Client: The target is the endolytic peptidoglycan transglycosylase RlpA from Pseudomonadota: MISGARLALFALAAAACVTASGVEARSAVRAQAGVASWYGPGFHGRTTANGERFNTHALTAAHRTLPFGTKVRVTNNSNGRSVVVRINDRGPYAGGRVIDLSNASARSIGLSGLAKVSLARM

The starting minibinder is: QADFDKVWAEADRLIAAGDKEKLRALLKELETNPKYTKFGKTNSLSVAKQYLELKAKIKAAIQ

The two are predicted to dock like this:
């Protein structure tokens, strides 16, 4: 007779894999999709809403409500490229925009103007 | 947190209509009313950027 303990171990491993897949799906939540923009030139060294100096080369972004310090994966829906940014600023509030990226963050995902993105909180 | 999105949408409607008189009035309002000029002075660069962009797009449409 095959041991029930061996079958149970395989079943538990399979259940864990399904659970992990469910967690990954929730981590990649598409609860927030929208238009992204970026700061453009000329803002380096100015003060953001969390009080730090904007560094055009740092991977940071503006969001309306996420706590400062929150890490967000931003995916450019047109090319599938993504970057992880830290929220350090407030806004945007216009044009259906959901996030404004630092210059470095925008470059890393090939964003040159307005683009549709998906946000996943880390 | 004034609803900046509403002002942006109003500007877009006036631009589409070609209504330069109302666009000039809106630009004056943006430049003189403290409820809007505060966005150019805010501690949020994203908001300041959008305020400057809105003014620039209205100015271009009046020209």
């Amino acid at each position: 007779m095959i041991s029930g303990a061996r079958l149970a171990l395989f079943a538990l491993a399979a259940a864990a894999c399904v659970t992990a897949s469910g967690v990954e799906a929730r981590s990649a939540v598409r609860a927030q999709a929208g238009v992204a923009s970026w700061y453009g030139p000329g803002f380096h060294g100015r003060t953001t809403a969390n009080g730090e100096r904007f560094n055009t080369h740092a991977l940071t972004a503006a969001h309306r409500t996420l706590p400062f310090g929150t890490k967000v994966r931003v995916t450019n829906n047109s090319n599938g490229r993504s970057v992880v940014v830290r929220i350090n600023d407030r806004g945007p509030y216009a044009g259906g925009r959901v996030i404004d990226l630092s210059n470095a963050s925008a470059r890393s995902i090939g964003l040159s103007g307005l683009a549709k993105v998906s946000l996943a909180r880390m | 947190q004034a609803d900046f999105d509403k002002v942006w949408a109003e500007a877009d409607r006036l631009i589409a209509a070609g209504d330069k008189e109302k666009l000039r009035a809106l630009l004056k309002e943006l430049e003189t009313n403290p409820k809007y000029t505060k966005f150019g002075k805010t501690n949020s660069l994203s908001v300041a950027k959008q305020y400057l962009e809105l003014k620039a797009k209205i100015k271009a449409a009046i020209q």

Consultant: Every structure here, and every gain, loss or lack of change, is a computational estimate rather than a measurement.

Client: What happens with aspartate in place of Asn43, in a binder loop?

Consultant: That candidate is a poorer predicted binder than the starting design, which remains our baseline. Asn43 makes a backbone-to-backbone hydrogen bond with target Ala49, whereas aspartate only grazes target Thr47. The binder's Phe4, Ser44 and Ser46 also lose their packing against target Ala94, Arg90 and Tyr39, respectively, although its Ala48 gains contact with target Phe43. The added negative charge may shift how the loop sits.

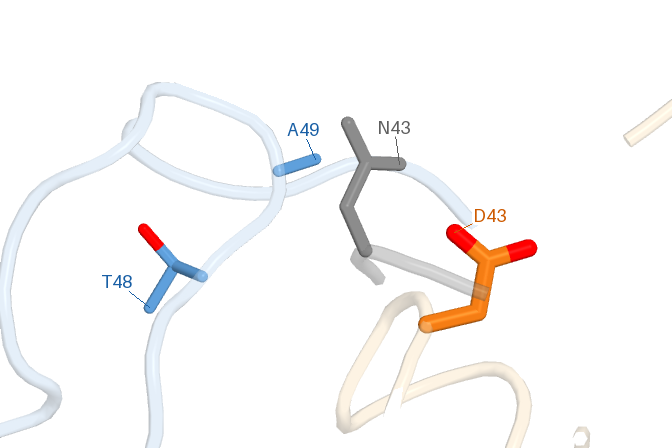
Aspartate (orange) in place of binder Asn43 (gray), with target Thr48 and Ala49 in blue. These views use one predicted model apiece and draw its polar contacts as dashes; only those that persist from model to model count as bonds in the text.

Client: And phenylalanine in place of Trp8, in the binder's first helix?

Consultant: This edit is expected to reduce affinity. Trp8 rests against Ala94 in a target loop. A smaller ring may cover that loop less well, but the candidate cannot be placed reliably, so its contacts are unknown.

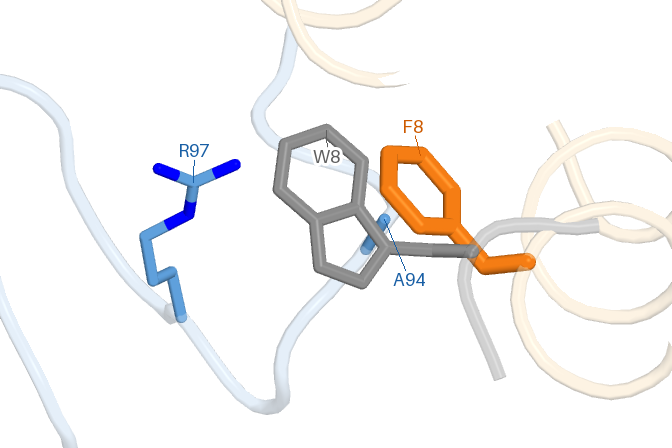
Phenylalanine in place of binder Trp8, with target Ala94 and Arg97.

Client: What about tyrosine in place of Ser46, in the binder's fourth helix?

Consultant: It scores far below the baseline. Ser46 nestles against target Tyr39, Gly91 and Asp100, hydrogen bonding to Asp100 through its side chain and to target Asp89 through its backbone. No dependable bound arrangement emerges for tyrosine, whose ring is probably too large for this space.

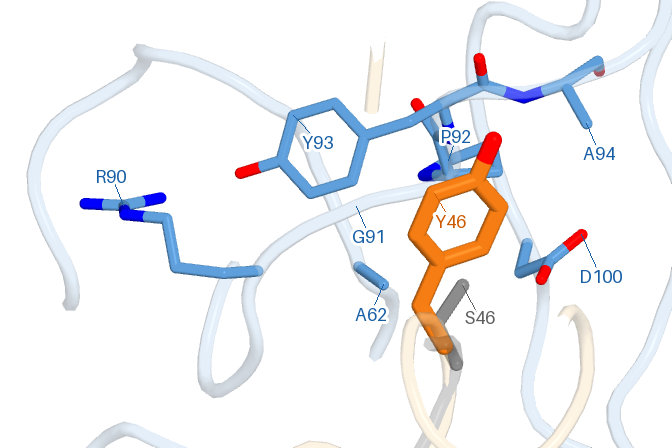
Tyrosine in place of binder Ser46, overlaid on the baseline pose, with target Gly91, Pro92 and Asp100.

Client: Further along that helix, how does lysine in place of Glu53 fare?

Consultant: It is predicted to diminish binding sharply. Glu53 forms a salt bridge with target Arg97, and lysine would put a positive charge opposite another. Repulsion is a reasonable inference, though the candidate's position on the target is uncertain.

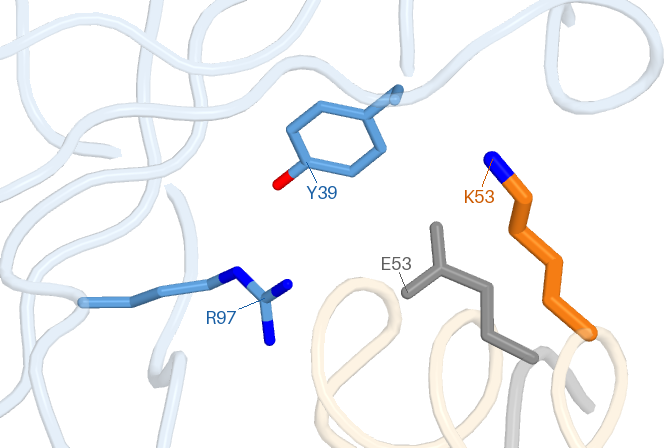
Lysine in place of binder Glu53, with target Tyr39 and Arg97.

Client: What does proline in place of the binder's Ser46 do?

Consultant: It gives a much poorer predicted binder, with no trustworthy pose. Proline has neither a hydroxyl nor a backbone amide hydrogen, so it would probably forfeit serine's hydrogen bonds to target Asp100 and Asp89.

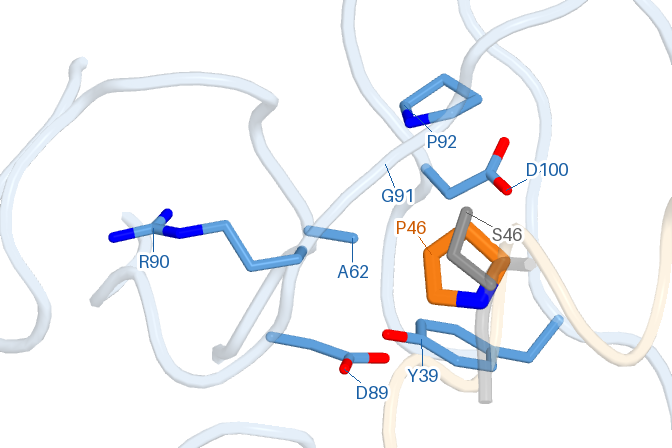
Proline in place of binder Ser46, overlaid on the baseline pose, with target Tyr39, Asp89 and Asp100.

Client: Next door in the binder, what about asparagine in place of Val47?

Consultant: The candidate scores below the baseline. Val47 lies against the target's Tyr93, while the new complex is too uncertain to read. Asparagine branches farther from the backbone and is generally less at home in a helix, so its shape may suit this spot poorly.

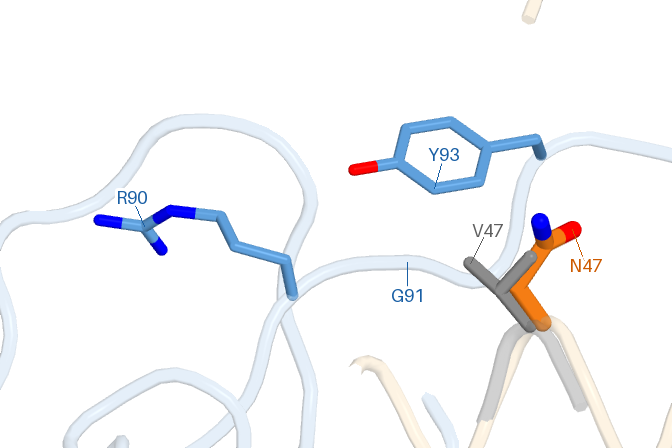
Asparagine in place of binder Val47, with target Arg90, Gly91 and Tyr93.

Client: Suppose the binder has leucine in place of Glu53?

Consultant: That is expected to reduce affinity greatly, and the binding mode is unresolved. Leucine suits helices and would not repel target Arg97, but it cannot form a salt bridge. This suggests that losing the attraction is costly in itself.

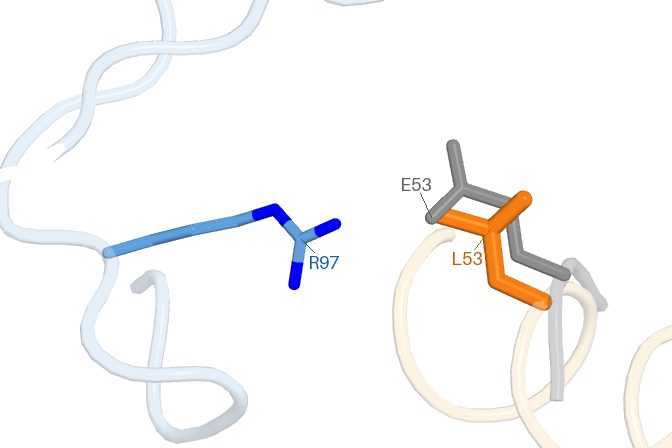
Leucine in place of binder Glu53, with target Arg97.

Client: Back in the binder's loop, how about lysine in place of Ser44?

Consultant: It falls far below the baseline in the predictions. Ser44 hydrogen bonds to target Asp89 and to the backbone of target Arg90, against which it also rests. Lysine could in principle pair with the aspartate, but no reliable pose emerges. Its long chain may not fit where a short hydroxyl does.

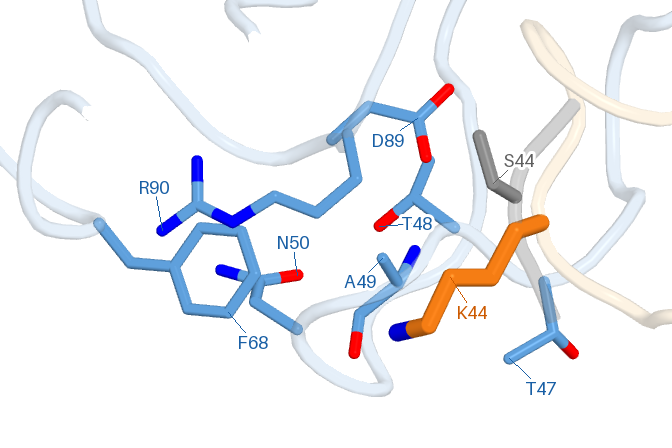
Lysine in place of binder Ser44, overlaid on the baseline pose, with target Ala49, Asp89 and Arg90.

Client: And glutamine in place of the binder's Ser46?

Consultant: This edit is predicted to diminish binding greatly. Glutamine can form hydrogen bonds, but it probably reaches too far to reproduce serine's bond with target Asp100. There is no firm model of the complex to confirm that.

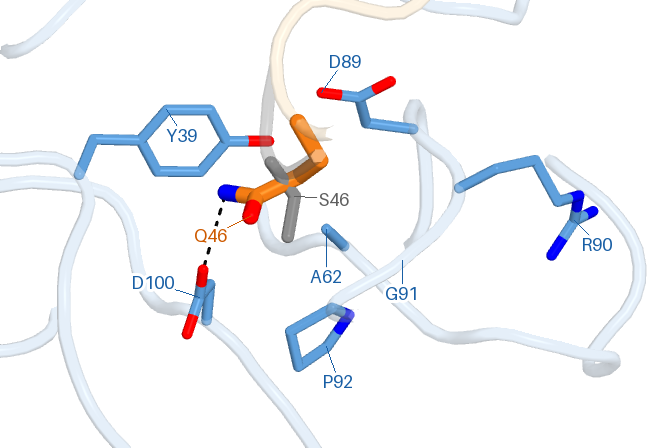
Glutamine in place of binder Ser46, with target Tyr39, Asp89 and Asp100.

Client: What comes of glycine in place of Gln50, in the binder's fourth helix?

Consultant: The result is a poorer predicted binder, whose placement is unclear. Gln50 lies along target Pro92 and Ala94 and hydrogen bonds to the backbone of target Tyr93. Glycine leaves no side chain to hold that loop, and it may also loosen the helix.

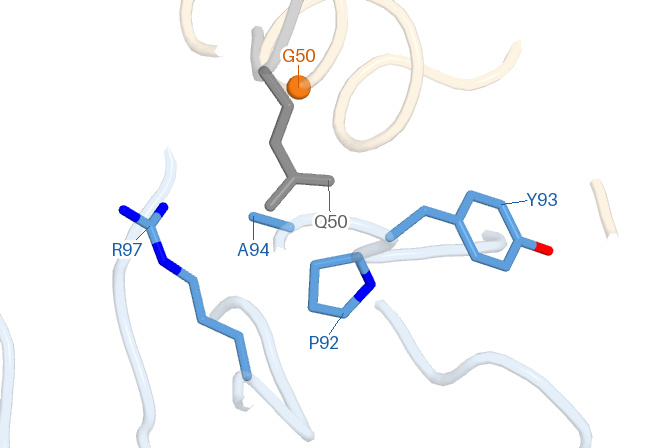
Glycine in place of binder Gln50, with target Pro92, Tyr93 and Ala94.

Client: How does aspartate in place of the binder's Ser46 compare?

Consultant: It scores far below the baseline. Where serine bonds to target Asp89 and Asp100, aspartate would bring extra bulk and another negative charge. Repulsion seems likely, although the prediction does not settle on a bound structure.

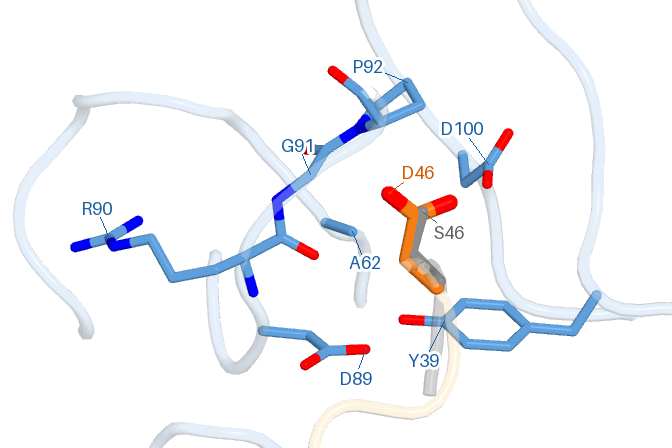
Aspartate in place of binder Ser46, overlaid on the baseline pose, with target Asp89 and Asp100.

Client: And methionine in place of that same Ser46?

Consultant: Methionine is expected to reduce affinity steeply, again without a credible pose. It is flexible, but has no hydroxyl for target Asp100. With aromatic, cyclic, polar, acidic and now greasy replacements all faring badly, the site appears to need serine's combination of small size and hydrogen bonding.

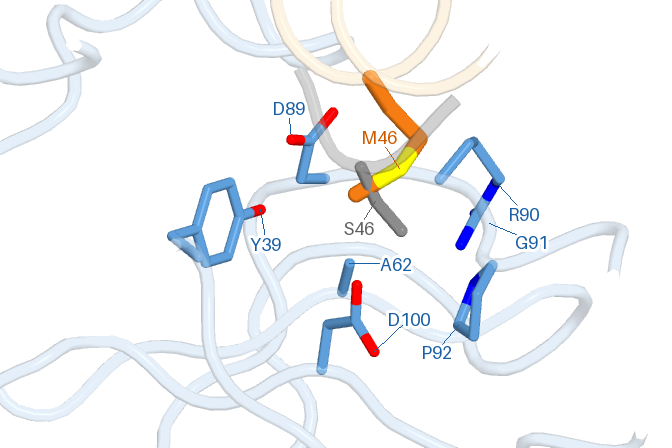
Methionine in place of binder Ser46, with target Tyr39, Gly91 and Asp100.

Client: What about threonine in place of the binder's Val47?

Consultant: This candidate is a far better predicted binder and becomes the baseline. Valine leans on target Tyr93, whereas threonine only brushes target Arg90, Gly91 and Tyr93, so the contacts do not explain so large a gain. Unlike asparagine, threonine keeps valine's branched shape while adding polarity, which may suit the edge of this target loop.

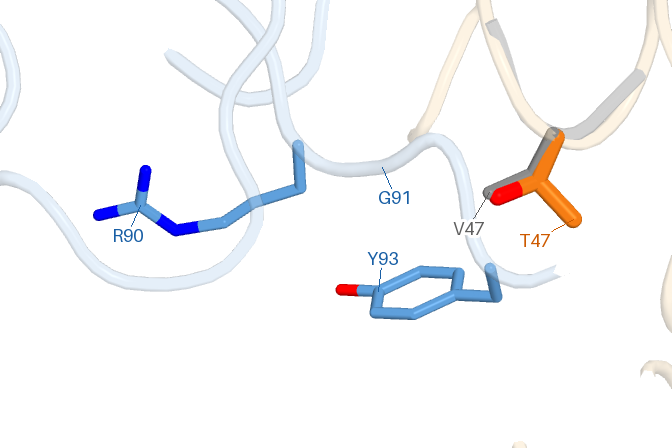
Threonine in place of binder Val47, with target Arg90, Gly91 and Tyr93.

Client: With Thr47 carried forward, what does phenylalanine in place of Leu45 do in the same helix?

Consultant: It is predicted to diminish binding severely. Leu45 sits among target Tyr39, Phe43, Arg46, Thr48 and Phe54, and its backbone hydrogen bonds to target Asp89. The candidate has no convincing docked position. Although the pocket is rich in aromatic residues, a larger, rigid ring may not fit it.

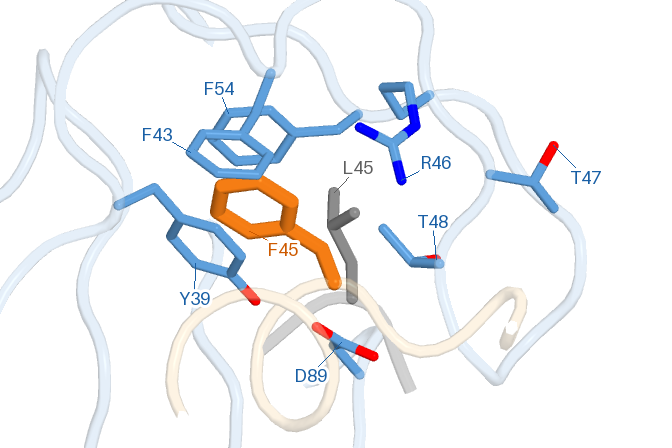
Phenylalanine in place of binder Leu45, overlaid on the baseline pose, with target Tyr39, Phe43 and Phe54.

Client: How about alanine in place of the binder's Glu53?

Consultant: That scores far below the baseline and leaves the pose in doubt. Alanine favors helices and is too small to crowd anything, so the missing salt bridge to target Arg97 is the likeliest cause.

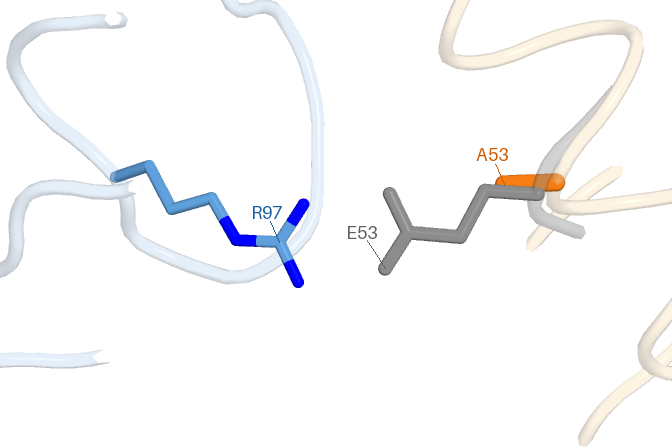
Alanine in place of binder Glu53, with target Arg97.

Client: And glutamine in place of Ala48, in the binder's fourth helix?

Consultant: It is expected to enhance affinity, so Gln48 joins Thr47 in the baseline. Ala48 has no consistent target contact in the preceding design, while glutamine just reaches target Arg46. A longer polar side chain may suit that charged neighbor, but such a light touch is a thin explanation.

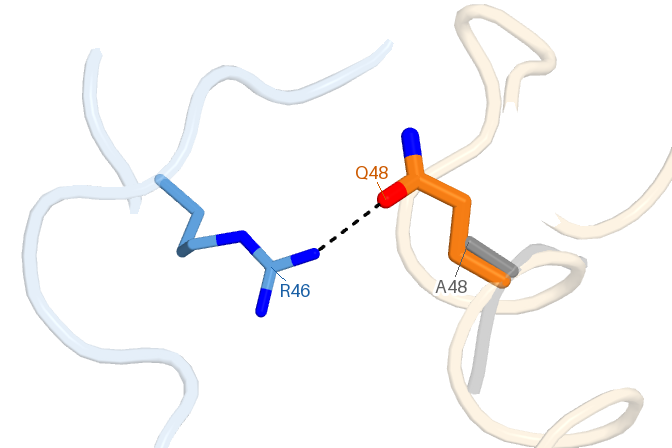
Glutamine in place of binder Ala48, with target Arg46.

Client: What happens with glutamine in place of the binder's Glu53?

Consultant: It makes a much poorer predicted binder. Glutamine still hydrogen bonds to target Arg97, and binder Gln50 picks up packing against target Pro92, but the salt bridge is gone. Since glutamine is nearly the same shape as glutamate, the negative charge seems to be what matters, which also fits the lysine, leucine and alanine results.

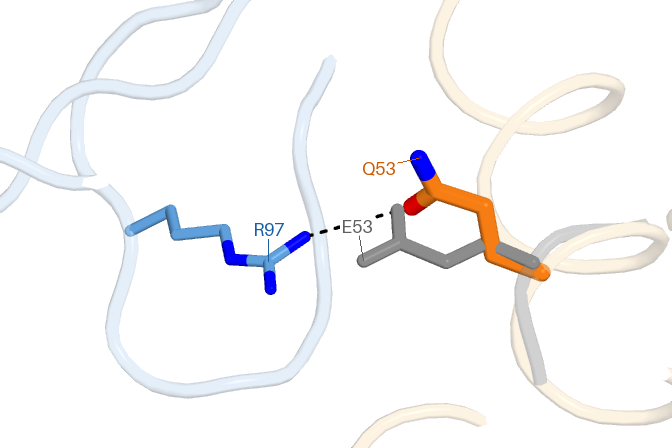
Glutamine in place of binder Glu53, with target Arg97.

Client: In the binder's first helix, what about asparagine in place of Asp5?

Consultant: Predicted affinity is essentially unchanged, and the baseline keeps Asp5. Both residues rest against target Ala94, but asparagine loses the hydrogen bond to the backbone of target Gly95. Neither that bond nor the charge appears to contribute much.

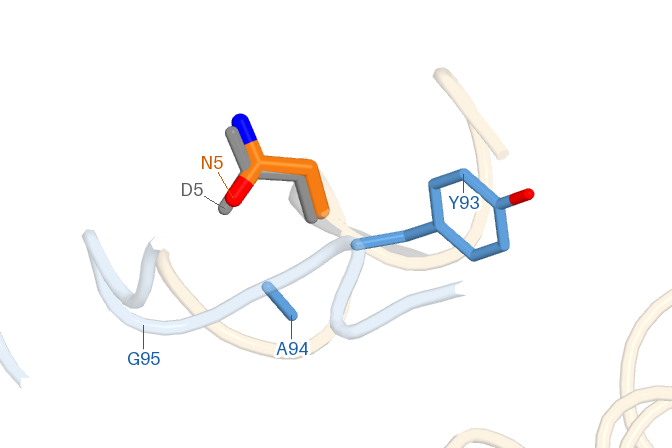
Asparagine in place of binder Asp5, with target Tyr93, Ala94 and Gly95.

Client: And leucine in place of Asn43, in the binder's loop?

Consultant: It scores about level with the baseline, so Asn43 stays. Leucine gives up asparagine's packing against target Ala49 but keeps the hydrogen bond between their backbones. Aspartate loses that bond and scores lower, which suggests that backbone placement matters more here than side-chain packing.

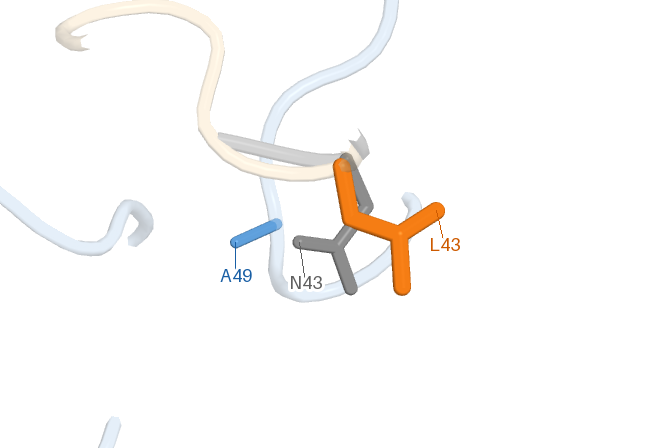
Leucine in place of binder Asn43, with target Ala49.

Client: Which design comes out best overall?

Consultant: The one with threonine in place of Val47 and glutamine in place of Ala48, a far better predicted binder than the start, with a confidently modelled interface. Its sequence is: QADFDKVWAEADRLIAAGDKEKLRALLKELETNPKYTKFGKTNSLSTQKQYLELKAKIKAAIQ

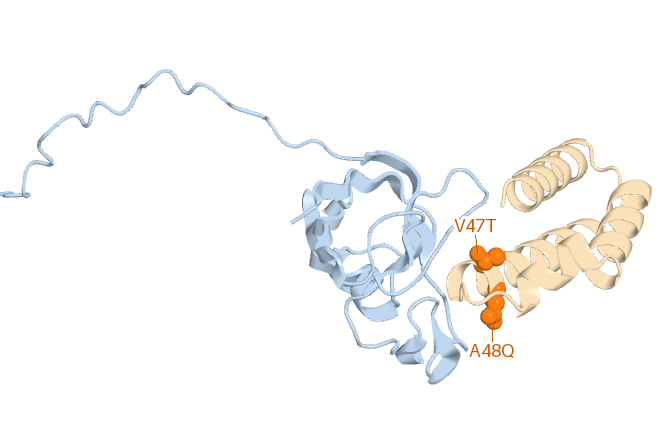
The final complex, with the target pale blue, the binder pale orange and the binder's Thr47 and Gln48 side chains as orange spheres.

Client: So what does this target want from a binder?

Consultant: The predictions favor an interface built on the binder's fourth helix and the loop before it. They call for a small hydrogen-bonding serine at 44 beside target Arg90, leucine at 45 in the pocket of target Tyr39, Phe43 and Phe54, serine at 46 against target Asp89 and Asp100, and negatively charged glutamate at 53 facing target Arg97. Threonine at 47 and glutamine at 48 are the preferred polar residues at the margins.

The binder's Gln50 and Trp8 appear to add support along the target loop around Ala94. Its Lys49 is modelled in a salt bridge with target Asp100 and hydrogen bonds with target Ser37 and Trp38, though no edit tests it. Binder positions 5 and 43 allow some variation.

The predictions argue most strongly against bulk, proline or negative charge at binder position 46, lysine at 44, phenylalanine at 45, and removing the negative charge at 53. They also disfavor aspartate at 43, asparagine at 47, glycine at 50 and a smaller ring at 8.